Researcher: The antibody Fv covers a surface of strands and loops on Rof, a transcriptional antiterminator from Gammaproteobacteria.

The target sequence is: MTSDYTPISCELYSEYELAIMRGRTLKVRWKDRYGMDRVETLRPTDLRTRRHAEFMIARNQLGQRRVLRLDRIVETQERGEA

The starting Fv is: VH: QVQLQESGPGLVKPSETLSLTCTVSGFIDRYDYFHWVRQAPGKGLEWLGVINYNGNTVYNTPFTSRLTISVDTSKNQFSLKLSSVTAADTAVYYCARADDDFLLHWGQGTLVTVSS VL: EIVLTQSPDFQSVTPKEKVTITCRASQSVDDLLHWYQQKPDQSPKLLIKHASTLASGIPSRFSGSGSGTDFTLTINSLEAEDAATYYCQQDEGLPDTFGQGTKLEIK

In silico complex, binder last:
């Protein structure tokens, strides 16, 4: 049971949906599963809900996939559209 | 293609420090994670800890007082030091790389025997 | 710490038969459960990631299922080369942990 997940606001979720629809690139700060800070420039491609948690699927500038738990995203900064 | 190779002495005396190096060839994403996992002869896999390219570490709880994992980014090397070893530390030691949450690339392993 | 318990510890199996190995977690790991194959004197090799996704280059006779606490690795038609020890691993919670292993031998 993933009792530590806290859903993000509907407003923030909608902002992520808009970024996906418009092909936006975001500079994202988040905590990984080890509690370590990460910062990458990511293009979000999908939002998924699976078993008590919500996730962002994104690709970095090298095309590598990233899966981020939404409640562990600390900060985003829009960089623009391609 | 990422390749990992463990190196270090194969024999260590009890109470001394076990010291190993993992040399990474090929491209390293600065966001990759490098793990140390060991396997005592005839036994299962035991996770020791993880380091990222920035030197941040997490250790398995039983090892927090004895284990140091470090990185030398100029050489693409990750090191393991385990102090105060006993015969229970005899194992094959693996380094492994994750670019996601599973261990995709593994080194070939190096046997370290702790004996007088 | 999340304990992973595999069953069975050991199984002697006949080629071409279906083999099922289970992994049970002491608390939910969602789908952050991965399977590895280790042949004698070799490093572990990733078979299944995220409970059910086949790793690149792995034969389709391998499959995985489950979520939460109960997981299954299935080999649908065993080949002689599948004789190995199989480990589950979780990385939902710290520390990362492995099951104790399941050794498969060919009859």
């Amino acid at each position: 049971m993933t009792s530590d997940y806290t859903p993000i606001s509907c407003e923030l979720y909608s902002e992520y949906e808009l970024a996906i629809m418009r092909g936006r690139t975001l500079k994202v700060r988040w905590k990984d599963r080890y509690g370590m800070d990460r910062v990458e420039t990511l293009r979000p491609t999908d939002l998924r809900t699976r078993r008590h948690a919500e996730f962002m699927i994104a690709r970095n500038q090298l095309g590598q996939r990233r899966v981020l738990r939404l409640d562990r995203i600390v900060e985003t900064q829009e960089r623009g559209e391609a | 293609q990422v390749q990992l190779q463990e190196s270090g002495p194969g024999l260590v005396k009890p109470s001394e420090t076990l010291s190993l190096t993992c040399t990474v060839s090929g491209f390293i994403d600065r966001y990759d994670y490098f793990h140390w996992v060991r396997q005592a002869p005839g036994k299962g896999l035991e996770w020791l800890g993880v380091i990222n390219y920035n030197g941040n570490t997490v250790y398995n709880t039983p090892f927090t007082s004895r284990l140091t994992i470090s990185v030398d980014t100029s050489k693409n090397q990750f090191s393991l030091k385990l102090s105060s070893v006993t015969a229970a530390d005899t194992a094959v030691y693996y380094c492994a790389r994750a670019d996601d949450d599973f261990l995709l690339h593994w080194g070939q392993g190096t046997l370290v025997t702790v004996s007088s | 710490e999340i304990v992973l318990t595999q069953s069975p510890d050991f199984q002697s199996v006949t080629p071409k038969e279906k083999v099922t190995i289970t992994c049970r977690a002491s608390q939910s790991v969602d789908d952050l459960l991965h399977w590895y194959q280790q042949k004698p004197d070799q490093s572990p090799k990733l078979l299944i990631k995220h409970a059910s996704t086949l790793a690149s280059g792995i034969p389709s006779r391998f499959s995985g299922s489950g979520s939460g606490t109960d997981f299954t690795l299935t080999i649908n038609s065993l080949e002689a080369e599948d004789a190995a020890t199989y480990y589950c691993q979780q990385d939902e919670g710290l520390p990362d942990t492995f099951g104790q292993g399941t050794k498969l031998e060919i009859k």

What is that surface like?

Modeller: It is rich in arginine, with a tyrosine and a methionine close together. Every structure, and every gain, loss or tie, is a computational estimate rather than a measurement. HC and LC mark the binder's heavy and light chains, and unmarked residues are the target's. Numbering is sequential along each chain.

Researcher: LC L94, in CDR-L3, rests against Y34. Does the LC L94D mutant outperform the start, our first reference?

Modeller: No, it is predicted to underperform. No reliable pose emerges, so its contacts are unknown, but a carboxylate is probably a poor replacement for a hydrocarbon beside the tyrosine ring.

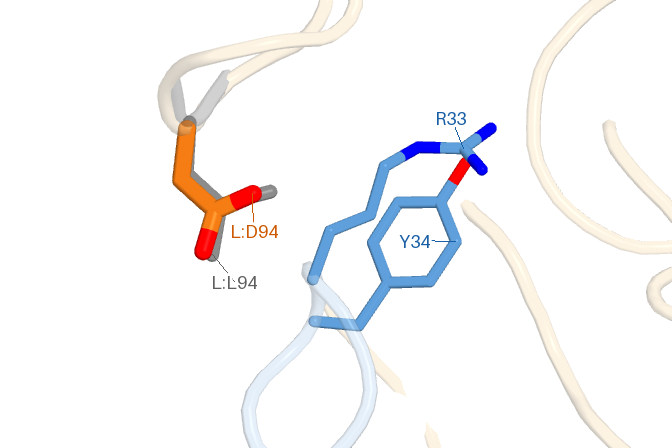
LC L94D laid onto the reference pose near R33 and Y34, with the old side chain gray, the new one orange and target residues blue. Each close-up shows one of several predicted models, with close polar atoms joined by dashes; the discussion ignores those that don't recur across predictions.

Researcher: HC Y33, in CDR-H1, hydrogen-bonds to D32 and R38 and packs against both, plus Y34 and M36. Is HC Y33G harmful or helpful?

Modeller: Harmful, by prediction. The mutant's pose is uncertain, but glycine can supply neither the ring's packing nor the hydroxyl's hydrogen bonds, which likely explains the loss.

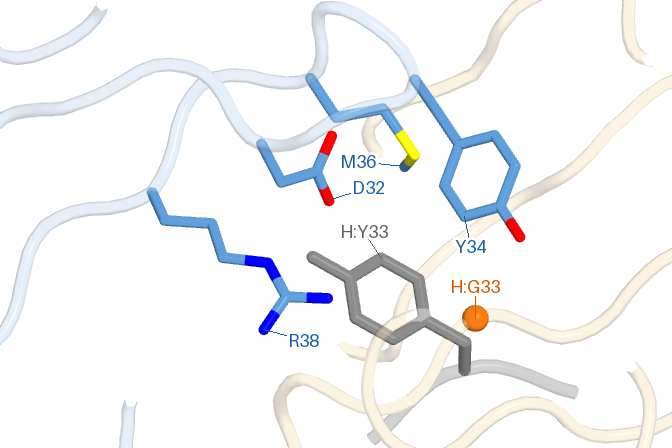
HC Y33G with D32, Y34, M36 and R38.

Researcher: HC N56, in CDR-H2, lies against M36. Does HC N56L weaken the interaction?

Modeller: No, the modelled interaction is essentially unaffected, so the reference stays. Leucine still meets M36. Elsewhere, LC salt bridges to R48 and R50 appear while HC contacts with R38 and R66 drop away, perhaps cancelling out.

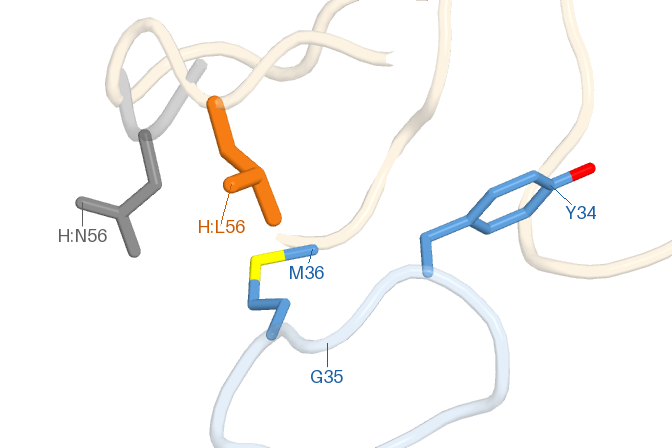
HC N56L with Y34, G35 and M36.

Researcher: LC D91, in CDR-L3, holds R33 through a salt bridge, packing and a backbone hydrogen bond. Does LC D91A sacrifice binding strength?

Modeller: No, predicted strength improves, and this becomes the reference. Alanine keeps only the backbone bond, while HC D99 trades its backbone bond to R66 for a salt bridge. Possibly the aspartate costs more to strip of water than its pairing repays.

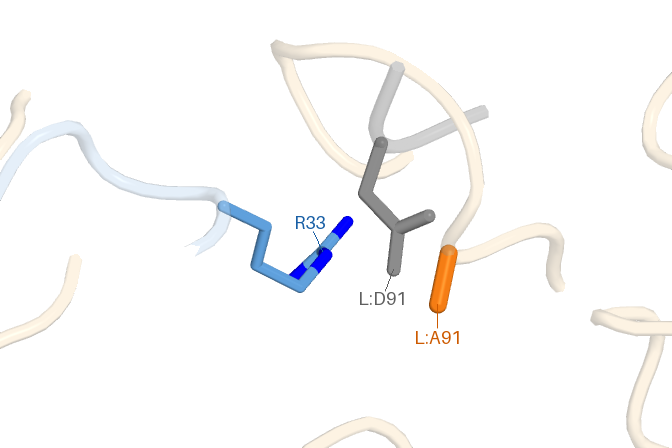
LC D91A with R33.

Researcher: HC N52, in CDR-H2, also touches M36. Might HC N52M be expected to bind more poorly?

Modeller: Yes, poorer binding is expected. Methionine still packs against M36, so the contacts don't explain it. The longer side chain may fit less comfortably.

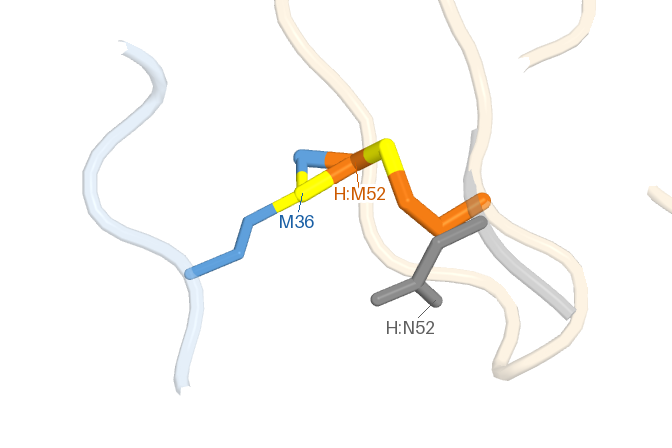
HC N52M with M36.

Researcher: In the reference's CDR-L3, LC G93 grazes R33 and LC D96 forms a salt bridge with it. Does LC G93M/D96S outperform the reference?

Modeller: No, it is computed to underperform. The new methionine reaches M1, and the serine has no lasting contact. Losing the salt bridge is a plausible cause, though replacing a flexible glycine may matter too.

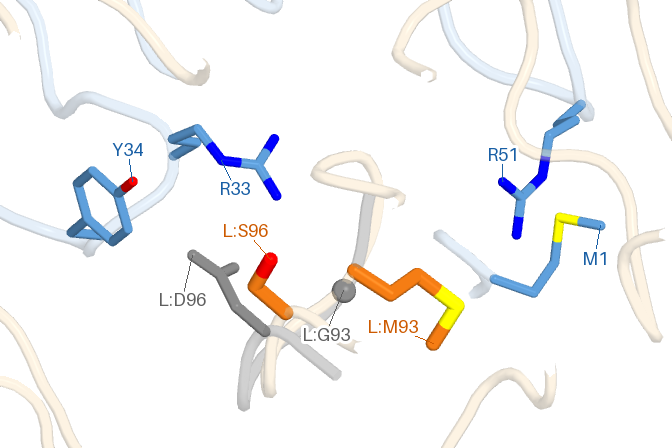
LC G93M/D96S with M1, R33, Y34 and R51.

Researcher: HC Y33 sits among D32, Y34, M36 and R38, and HC D99, in CDR-H3, pairs with R66. Is HC Y33G/D99S harmful or helpful?

Modeller: Harmful, the prediction suggests. Glycine makes no stable contact, and serine has a backbone hydrogen bond to R66 in place of the salt bridge. Since HC Y33G also loses alone, it may be enough to explain this; the serine's share is unknown.

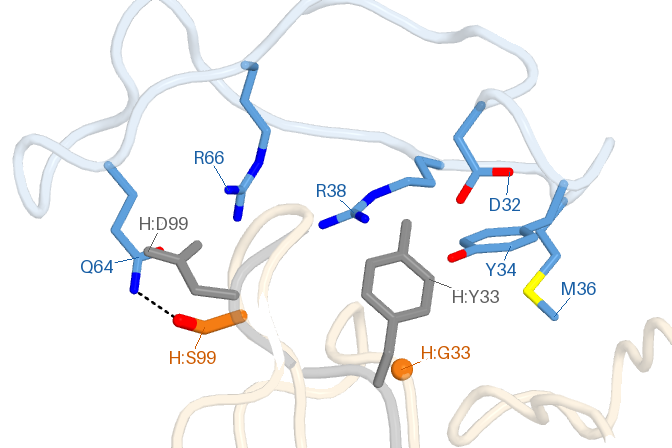
HC Y33G/D99S with D32, Y34, M36, R38, Q64 and R66.

Researcher: LC D30, in CDR-L1, lies against R50 and forms a salt bridge with it. Does LC D30W weaken the interaction?

Modeller: Yes, it weakens the predicted interaction. Tryptophan spreads over R48, T49 and R50, but the salt bridge goes, and LC E92 loses its packing and salt bridge with R51. Broader contact seems not to make up for lost charge pairing.

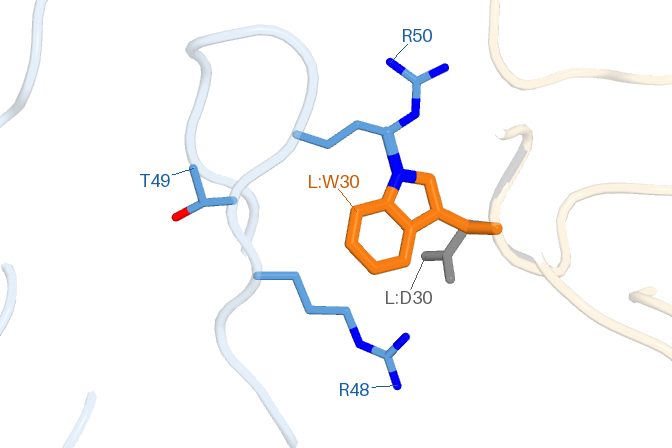
LC D30W with R48, T49 and R50, the old binder laid onto the new pose.

Researcher: HC A98, in CDR-H3, has no consistent contact with the target. Does HC A98Q sacrifice binding strength?

Modeller: No, computed strength improves, and the mutation is carried forward. Glutamine only brushes Y34, but framework residue HC W47 now packs against that tyrosine and HC D100 against Q64, while HC D99 loses its salt bridge to R66. The benefit may be indirect, through a resettling of the interface.

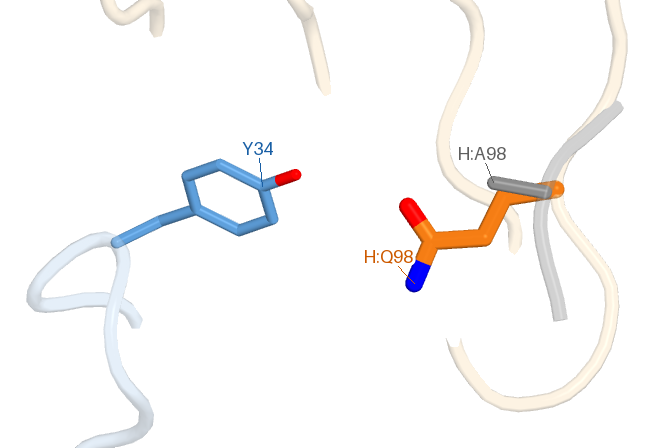
HC A98Q with Y34.

Researcher: LC L94 now rests on both R33 and Y34. Might LC L94V be expected to bind more poorly?

Modeller: No, it is expected to bind better, and it becomes the reference. Valine keeps both contacts, and LC D96 gains packing against Y34. Unlike aspartate, valine preserves the nonpolar surface, and its smaller size may let its neighbour approach.

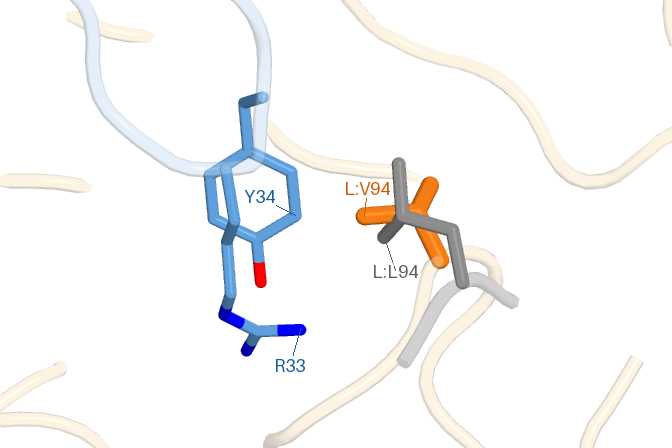
LC L94V with R33 and Y34.

Researcher: LC D30 now forms salt bridges with R48 and R50 and packs against the latter. Does LC D30E outperform the reference?

Modeller: No, it underperforms in the prediction. Glutamate makes the same contacts, so they offer no explanation. Together with the tryptophan result, this suggests the site prefers aspartate's short reach as well as its charge.

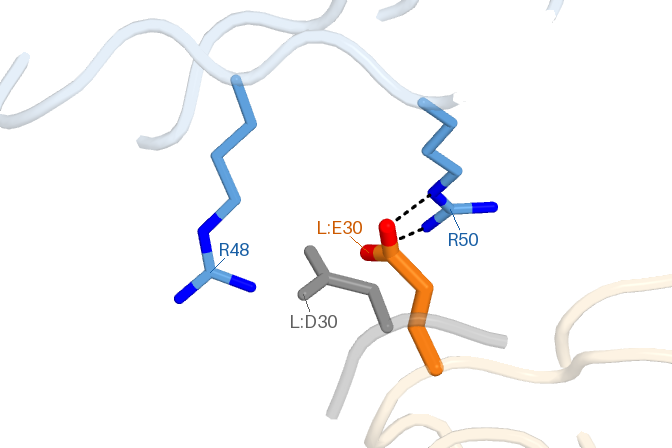
LC D30E with R48 and R50.

Researcher: HC Q98 makes only glancing contact with Y34. Is HC Q98L harmful or helpful?

Modeller: Neither, as modelled, so glutamine stays. Leucine has no persistent target contact yet does about as well. Perhaps bulk beyond alanine matters more here than the amide does.

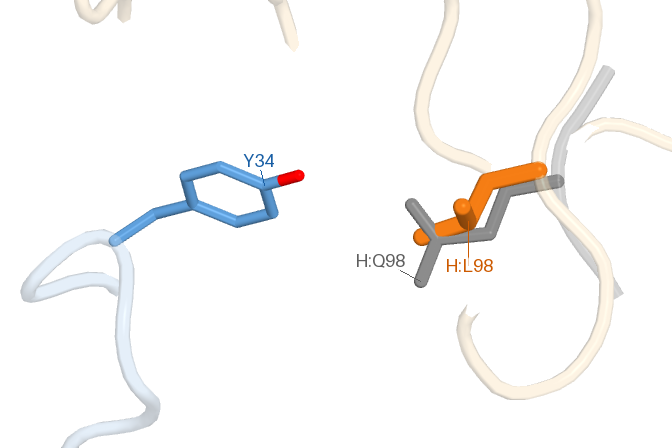
HC Q98L with Y34.

Researcher: LC D31, in CDR-L1, forms salt bridges with R48 and R65. LC D96 pairs with R33 and meets Y34 through packing and a hydrogen bond. Does LC D31I/D96Y weaken the interaction?

Modeller: Yes, the predicted interaction is far weaker. Isoleucine merely skims R50, and tyrosine keeps the Y34 contacts, but all three salt bridges vanish. The HC contacts rearrange, with losses as well as new salt bridges to R65 and R33. Removing two acids among arginines is the likely cause, though neither mutation is tested alone.

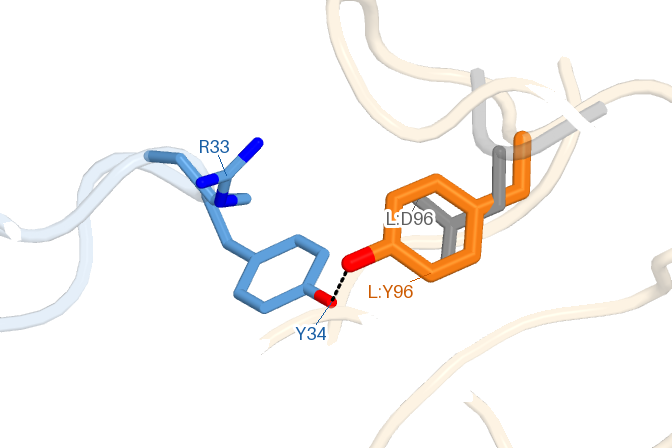
LC D96Y with R33 and Y34.

Researcher: LC D31 pairs with R48 and R65, and LC G93 now has a backbone hydrogen bond to R33. Does LC D31Q/G93E sacrifice binding strength?

Modeller: Yes, a great deal of predicted strength is sacrificed. Glutamine scarcely reaches R48, and glutamate pairs with R51 but lacks the bond to R33. Net charge is unchanged, so placement seems to matter. Both pairs that remove LC D31 fare very badly, which implicates it without isolating it.

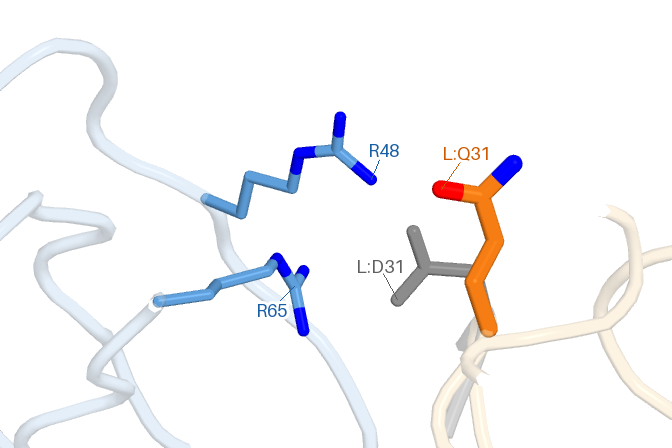
LC D31Q with R48 and R65.

Researcher: HC D29, in CDR-H1, has no regular target contact, and HC N52 touches M36. Might HC D29T/N52D be expected to bind more poorly?

Modeller: No, better binding is expected, and both mutations join the reference. Threonine still has no stable contact, and aspartate stays against M36. HC R30 gains a backbone hydrogen bond to R38, and HC Y31 gains one to R66 plus packing against N60. CDR-H1 may be seated better, but the credit can't be divided.

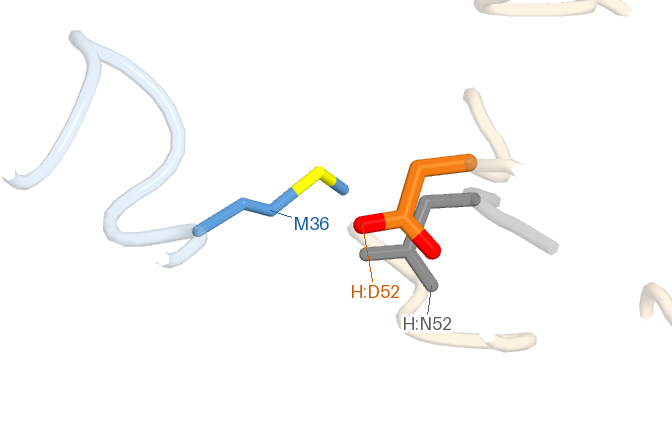
HC N52D with M36.

Researcher: HC V58, in CDR-H2, leans on Y34. Does HC V58A outperform the reference?

Modeller: No, they are predicted to perform alike, and valine stays. Alanine still touches Y34, so the two extra methyl groups apparently add little.

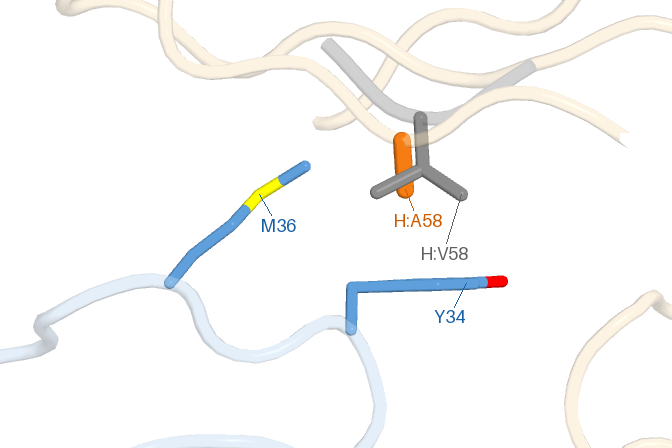
HC V58A with Y34 and M36.

Researcher: Which design is best overall?

Modeller: The one carrying HC D29T/N52D/A98Q and LC D91A/L94V. It is predicted to bind far better than the start, with a confidently modelled interface.

Its sequence is: VH: QVQLQESGPGLVKPSETLSLTCTVSGFITRYDYFHWVRQAPGKGLEWLGVIDYNGNTVYNTPFTSRLTISVDTSKNQFSLKLSSVTAADTAVYYCARQDDDFLLHWGQGTLVTVSS VL: EIVLTQSPDFQSVTPKEKVTITCRASQSVDDLLHWYQQKPDQSPKLLIKHASTLASGIPSRFSGSGSGTDFTLTINSLEAEDAATYYCQQAEGVPDTFGQGTKLEIK

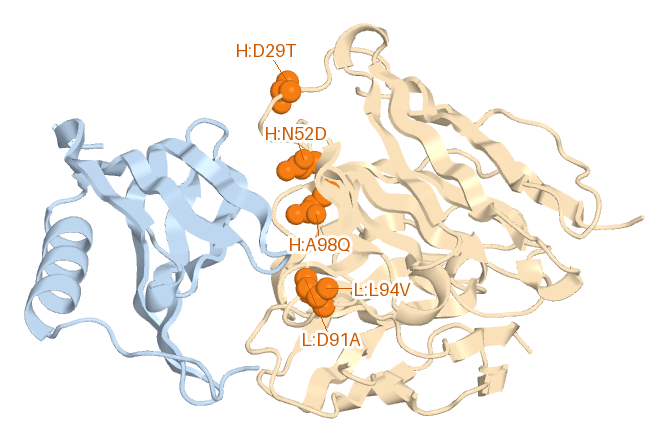
The whole final complex, with the target pale blue, the binder pale orange and side chains that differ from the start as orange spheres.

Researcher: What does this target want from a binder?

Modeller: The predictions favor well-placed acids facing its arginines: LC D30 at R48 and R50, and, on evidence from paired mutations, LC D31 at R48 and R65 and LC D96 at R33. Yet at LC position 91 they prefer alanine, which keeps just a backbone bond to R33.

Around Y34 and M36, they favor the ring and hydroxyl of HC Y33 and a compact nonpolar side chain, LC V94. Glutamine or leucine suits HC position 98, and HC T29 and HC D52 are favored as a pair. HC positions 56 and 58 tolerate the substitutions tried.

The predictions argue against glycine at HC position 33, methionine at HC position 52, aspartate at LC position 94, and glutamate or tryptophan at LC position 30. Every pair that replaces LC D31, LC G93 or LC D96 also loses, so they favor leaving those three in place.